User: The target is a ChrR-like cupin domain-containing protein from Pseudomonadota: MTKYVMKNEREFKDDSAVGHAIPRAVLYDGMGFQTSVVRMYKGQDLGMHRHDSWVQVFVLSGRLHCSIEDRECGPGDYYCVEPGDEHREIGLEDNTDILLIKALPNIQYQVEPQPV

The starting nanobody, numbered sequentially, is: QVQLQESGGGLVQAGGSLRLSCAVSGIIFRNAIFYWYRQAPGKQRELVAIIRRSGSPFYADSAKGRFTISRDNTKNTVYLQMDNLKPEDTAVYYCNAYDAKRGYWGQGTQVTVSS

In silico complex, binder last:
């Protein structure tokens, strides 16, 4: 059965997965994966973290910095984070929207700051 | 062992300047990305600036126009020049590194700006 979520039908709700309120609109949830839109603001820091399953990111608008290979990603850019890869994303502009596709289940681990 | 050691903090009057340093060992400096964060009492830690491997910077809005991040690959040191300081800049400032595999934190240096 075909499912639609038009751009003006997205329902953004706060998601505290990384300890900060991050607006997220779920587009699809089932069949072993979830697709959502996540909205980042300028300077928003997703924190150093890793996943136990794959995550794919496609940038819809704005810009973000991904620590993996020191990349700036804008509209049309894509990357996939393999399970276990530590990384951090930082929003470089307000209204940075990303399409997030993740395998389920997908446990996210915050990497605690190491004391020195 | 990886070590990030911040220095250069202290007490300064509003309108003044400080230069923070982050001395780095135990990773390949030229291959790492560096960040400055700050945390005021009772607040969440917030990004101040990024300096990429190329030396290209990014600044949070609170820092833009007043702070300058830089790196010296020959001294394995990252700097944060802070000008026109305001009382709201009072915080512990932390250096953070990402070495293409892991993130590392320094212990922080206190900056206190009096009116």
């Amino acid at each position: 059965m075909t499912k639609y979520v038009m751009k003006n039908e997205r329902e953004f709700k706060d998601d505290s997965a990384v300890g900060h309120a991050i607006p997220r609109a779920v587009l699809y949830d089932g069949m072993g994966f979830q697709t959502s839109v996540v909205r980042m603001y300028k300077g928003q820091d997703l924190g150093m973290h890793r996943h136990d399953s794959w995550v794919q990111v496609f940038v819809l608008s704005g810009r973000l910095h991904c620590s993996i290979e020191d990349r700036e990603c804008g509209p049309g850019d894509y990357y996939c984070v393999e399970p276990g890869d530590e990384h951090r994303e930082i929003g470089l502009e307000d209204n940075t929207d990303i399409l997030l596709i993740k395998a389920l289940p997908n446990i996210q681990y915050q990497v605690e700051p190491q004391p020195v | 062992q990886v070590q990030l050691q911040e220095s250069g903090g202290g007490l300064v009057q509003a309108g003044g300047s400080l230069r923070l340093s982050c001395a780095v060992s135990g990773i390949i400096f030229r291959n790492a990305i560096f960040y400055w964060y700050r945390q005021a009492p009772g607040k969440q830690r917030e990004l101040v600036a990024i300096i990429r491997r190329s030396g290209s910077p990014f600044y949070a809005d609170s820092a833009k126009g007043r702070f300058t991040i830089s790196r010296d690959n020959t001294k394995n040191t990252v700097y944060l020049q802070m000008d026109n300081l305001k009382p709201e800049d009072t915080a512990v400032y932390y250096c953070n590194a990402y070495d293409a595999k892991r993130g590392y934190w320094g212990q922080g240096t206190q900056v206190t700006v009096s009116s």

Expert: Every structure and binding effect discussed here is computed, not measured.

User: Round 1 is F58S. Binder F58, in CDR2, rests against target K42 and L92. Claim: this variant is predicted to bind better than the starting sequence. Agree or disagree?

Expert: Disagree; it is predicted to bind far worse, with no reliable pose. Serine is probably too small and polar to cover that patch.

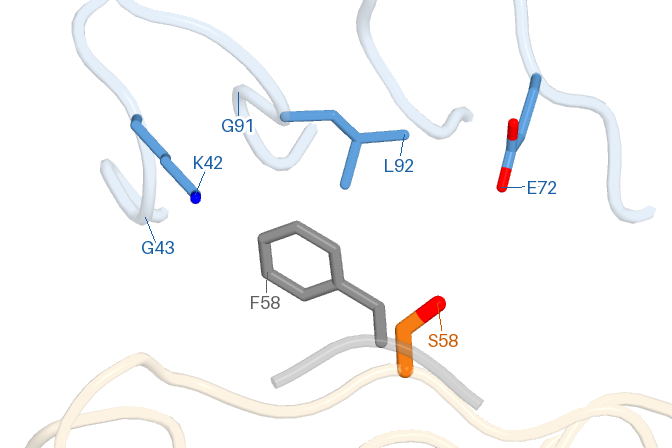
F58S near target K42 and L92, with the old side chain gray, the new one orange and target residues blue. Dashes in these pictures mark polar contacts in a single prediction; a bond that most other predictions lack is treated as absent in the text.

User: Round 2 is R53K/K101Q. In CDR2, R53 contacts target D70 and hydrogen-bonds to it through the backbone; in CDR3, K101 grazes target E86. How would engagement change?

Expert: Predicted engagement strengthens, making this the parent sequence. K53 and Q101 keep the same contacts, so the gain is unexplained, and neither mutation can be credited alone.

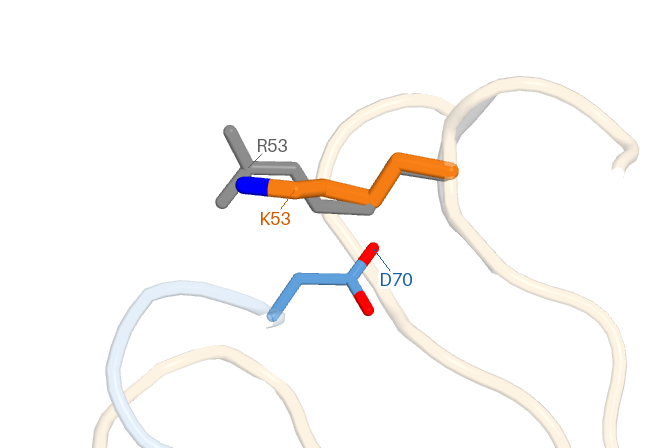
R53K beside target D70.

User: Round 3 is R52N/G103Y. In CDR2, R52 touches target H65 and forms salt bridges with D70 and E72; in CDR3, G103's backbone hydrogen-bonds to target E86. Is binding gained or reduced?

Expert: Greatly reduced in the prediction, which finds no dependable pose. Lost charge pairing or crowding by tyrosine could be responsible.

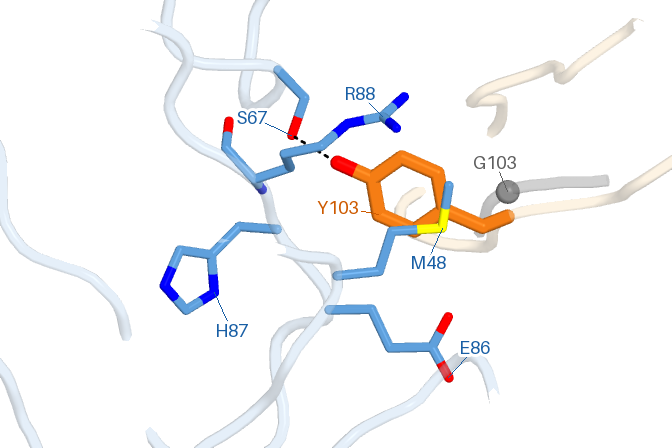
G103Y near target M48, E86 and R88.

User: Round 4 is Y98R. This CDR3 tyrosine lies against target M48, S67 and E86, hydrogen-bonding to E86's backbone. Assess whether affinity is likely to rise or fall.

Expert: It is expected to fall steeply, and the binder's placement is uncertain. Arginine might complement target E86, but probably cannot replace the ring's packing.

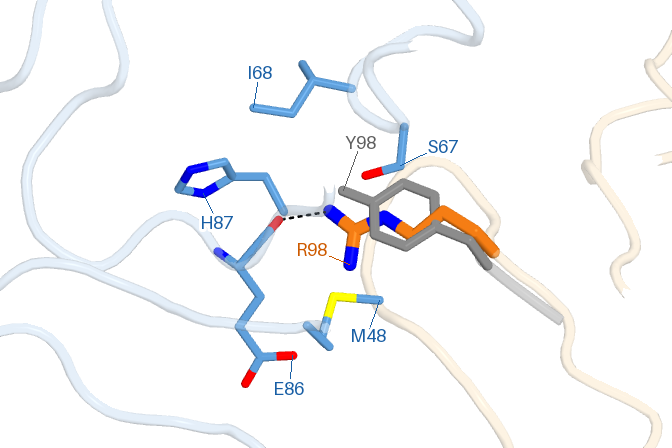
Y98R near target M48, S67 and E86.

User: Round 5, N96I/Y98G, changes that tyrosine and CDR3's N96, which hydrogen-bonds to target R88. Claim: it beats the parent sequence. Agree or disagree?

Expert: Disagree; modelled binding is far worse, without a convincing pose. Isoleucine's side chain cannot hydrogen-bond and glycine has no ring; either loss may matter.

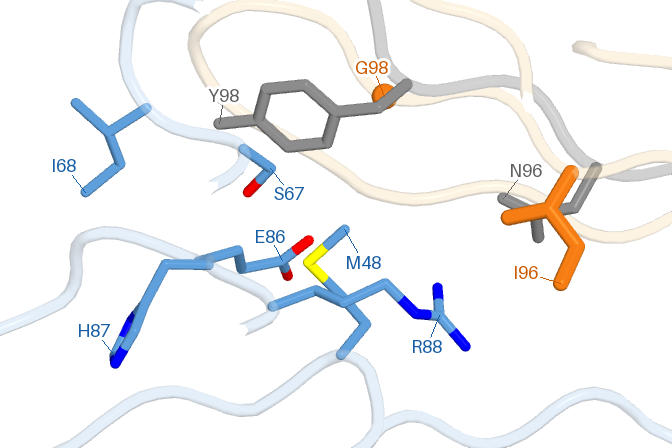
N96I/Y98G near target M48, E86 and R88.

User: Round 6 is K53Y. Binder K53 leans on target D70 and bonds to it through the backbone. How would engagement change?

Expert: Predicted engagement weakens. Y53 retains both interactions, so contacts don't explain it, though a positive charge may suit the acidic D70 better.

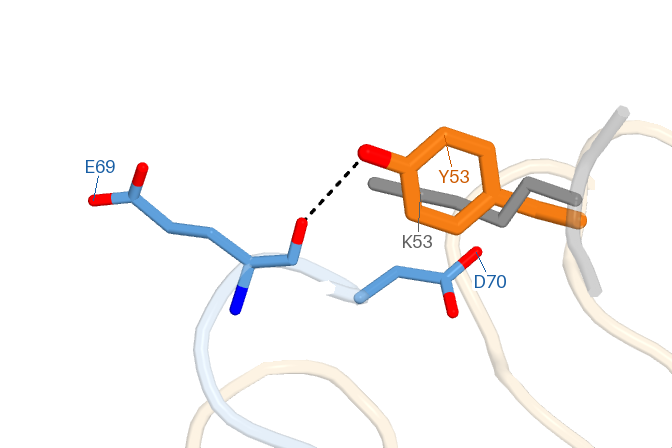
K53Y beside target E69 and D70.

User: Round 7 is Y35F/R102T. In CDR1, Y35 sits against target R88; in CDR3, R102 only brushes target E86. Is binding gained or reduced?

Expert: Computed binding is sharply reduced, and no clear pose emerges. The missing hydroxyl or the lost positive charge near target E86 might account for it.

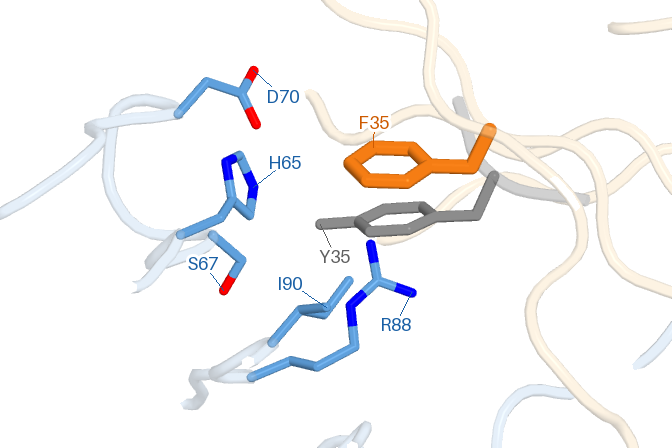
Y35F near target R88 and I90.

User: Round 8 is I33Y/R52P. In CDR1, I33 touches target H65, S67 and D70, while binder R52 pairs with target D70 and E72. Is affinity likely to rise or fall?

Expert: A large fall is predicted, with no trustworthy pose. Tyrosine may crowd the site, while proline removes the charge and could distort CDR2.

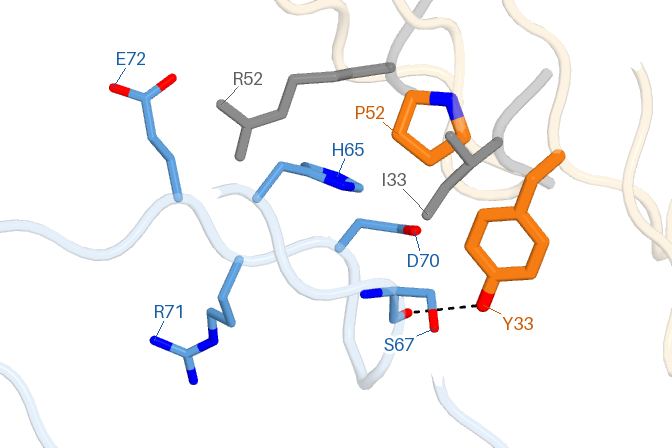
I33Y/R52P near target H65, D70 and E72.

User: Round 9, F58Y, adds a hydroxyl to the ring contacting target K42 and L92. Claim: it improves on the parent sequence. Agree or disagree?

Expert: Disagree; it is predicted to bind far worse. Y58 keeps target L92 but loses K42, perhaps because accommodating the polar hydroxyl shifts the ring.

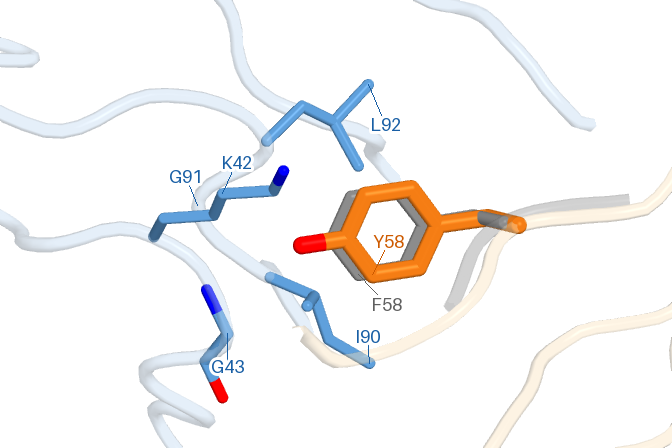
F58Y near target K42 and L92.

User: Round 10 is K53N/G103D. The old residues make backbone hydrogen bonds to target D70 and E86, respectively. How would engagement change?

Expert: Modelled engagement weakens greatly, leaving the pose unresolved. Both mutations make the binder more negative near acidic target residues, a plausible penalty.

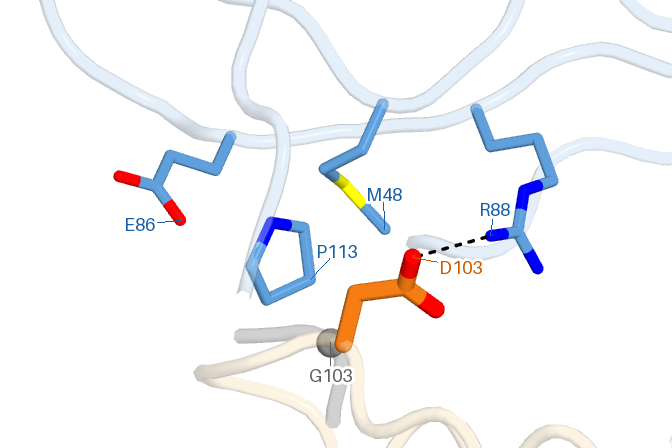
G103D near target E86 and R88.

User: Round 11 is Y35D/N96G. Binder Y35 and N96 both meet target R88, by packing and hydrogen bonding, respectively. Is binding gained or reduced?

Expert: Predicted binding is heavily reduced, with no reliable placement. Any attraction between aspartate and target R88 apparently cannot replace the ring and amide.

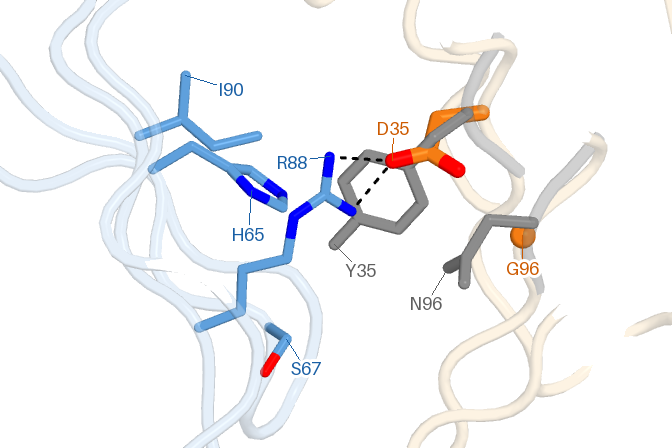
Y35D/N96G near target R88 and I90.

User: Round 12 is R52V/F58P, replacing the arginine bridging target D70 and E72 and the ring against target K42 and L92. Assess the likely affinity change.

Expert: A large loss is expected. V52 touches target H65 and D70 without salt bridges, and P58 keeps only L92. Binder Y59 picks up target K42 and G43, but binder D61 loses its salt bridge to K42. The losses probably outweigh the new packing.

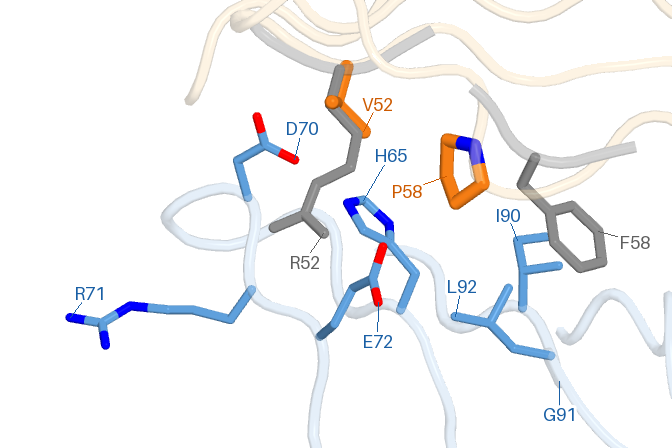
R52V/F58P near target D70, E72 and L92.

User: Round 13 is F58G/N96Q. F58 covers target K42 and L92; N96 hydrogen-bonds to target R88. Claim: this outdoes the parent sequence. Agree or disagree?

Expert: Disagree; computed binding is far worse, and the pose is uncertain. Losing the ring could suffice, judging by F58S, so glutamine's effect is unknown.

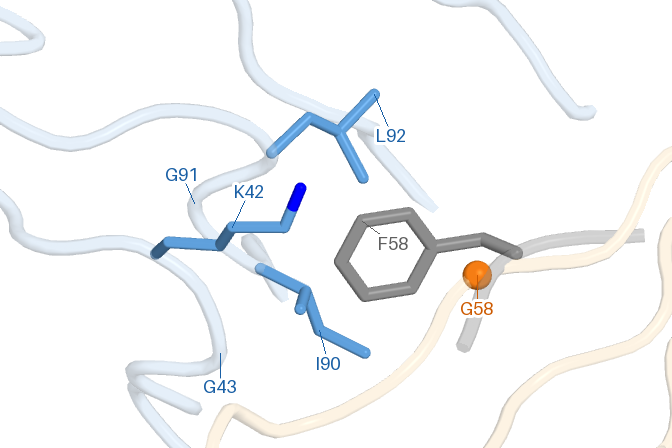
F58G near target K42 and L92.

User: Round 14 is R52K/F58W. R52 meets target H65, D70 and E72; F58 meets target K42 and L92. How would engagement change?

Expert: Predicted engagement is about unchanged, and the parent sequence stays. K52 touches target D70 and bridges only to E72, while W58 covers target K42, G43 and L92. Preserving a positive charge and a largely nonpolar ring seems sufficient, though opposing effects could cancel.

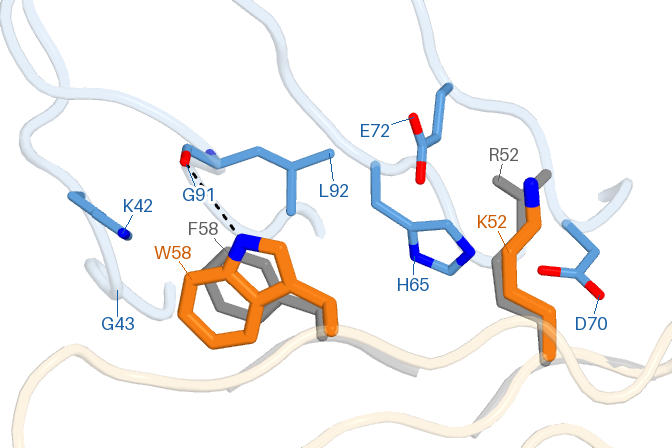
R52K/F58W near target K42, D70, E72 and L92.

User: Round 15 is Y35L, replacing the tyrosine against target R88. Is binding gained or reduced?

Expert: Much reduced, by prediction, with no credible pose. Branched leucine probably suits arginine less well than tyrosine's flat ring and hydroxyl do.

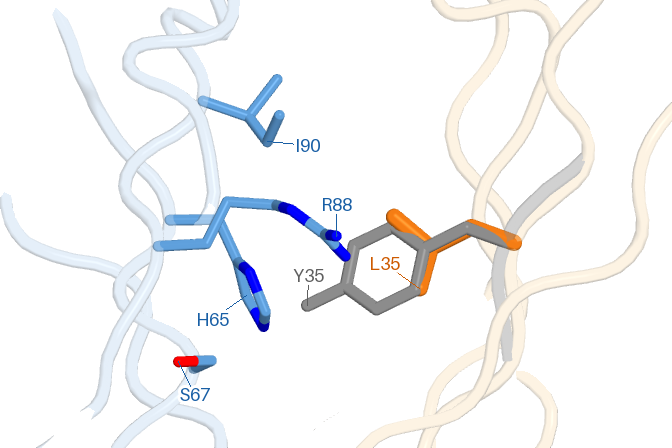
Y35L, overlaid on the parent sequence's pose, near target R88 and I90.

User: Round 16 is I50F. In CDR2, I50 contacts target I90. Is the variant likely to gain or lose affinity?

Expert: It is predicted to gain affinity and becomes the parent sequence. F50 reaches target H65 and L92 as well as I90. Binder I33 and R52 give up H65, and R52 loses its hydrogen bond to target D70's backbone. The broader ring probably compensates by filling this mostly hydrophobic patch.

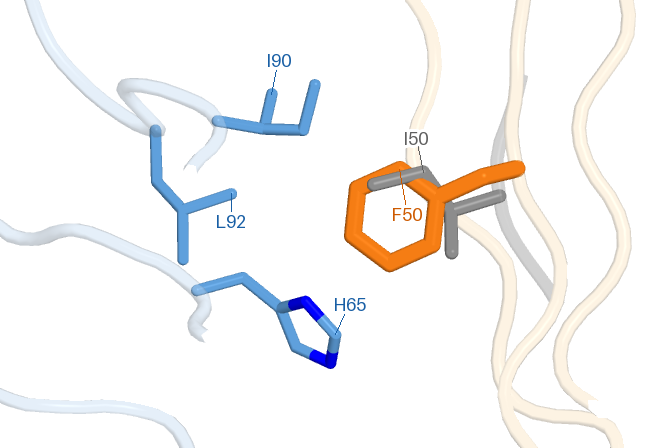
I50F near target H65, I90 and L92.

User: Round 17 is R52D. R52 now touches target D70 and forms a salt bridge with E72. Claim: this betters the parent sequence. Agree or disagree?

Expert: Disagree; modelled binding is worse. D52 loses the bridge and puts negative charge beside target D70. A new salt bridge from binder R102 to target E86 apparently falls short of compensating.

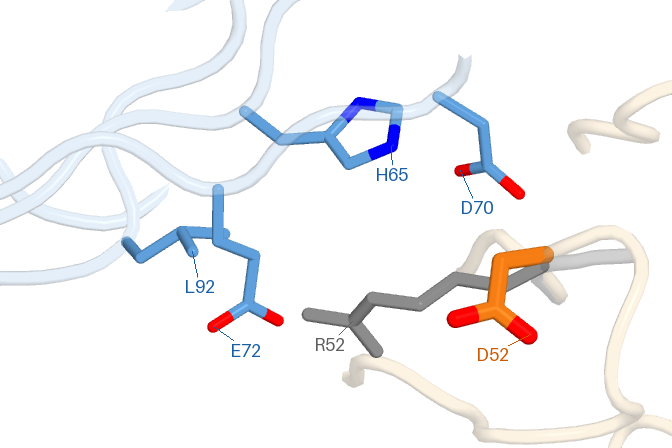
R52D near target D70 and E72.

User: Which design is best overall?

Expert: I50F/R53K/K101Q is predicted to bind far better than the start, with moderate confidence in its interface: QVQLQESGGGLVQAGGSLRLSCAVSGIIFRNAIFYWYRQAPGKQRELVAFIRKSGSPFYADSAKGRFTISRDNTKNTVYLQMDNLKPEDTAVYYCNAYDAQRGYWGQGTQVTVSS

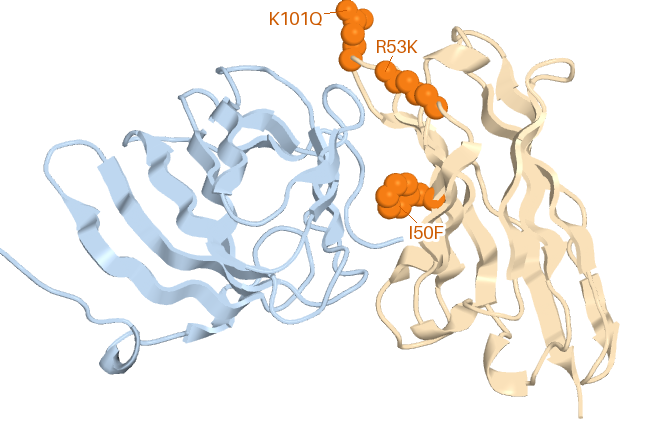
The final complex, with the target pale blue, the binder pale orange and side chains differing from the start as orange spheres.

User: What does this target want from a binder?

Expert: The predictions favor largely nonpolar rings in CDR2: F50 against target H65, I90 and L92, and F58, or possibly tryptophan, against target K42 and L92. They also favor positive side chains at binder positions 52 and 53, near target D70 and E72.

Binder Y35 against target R88 and binder Y98 against target M48 and E86 are worth keeping. So, more tentatively, are binder I33, N96 and G103, which change only in pairs. Untested framework contacts include binder Y37 with target D45 and R88, and binder D61 with target K42.

The predictions disfavor removing the interface rings, adding a hydroxyl at position 58, and making the binder more negative near the target's acidic residues.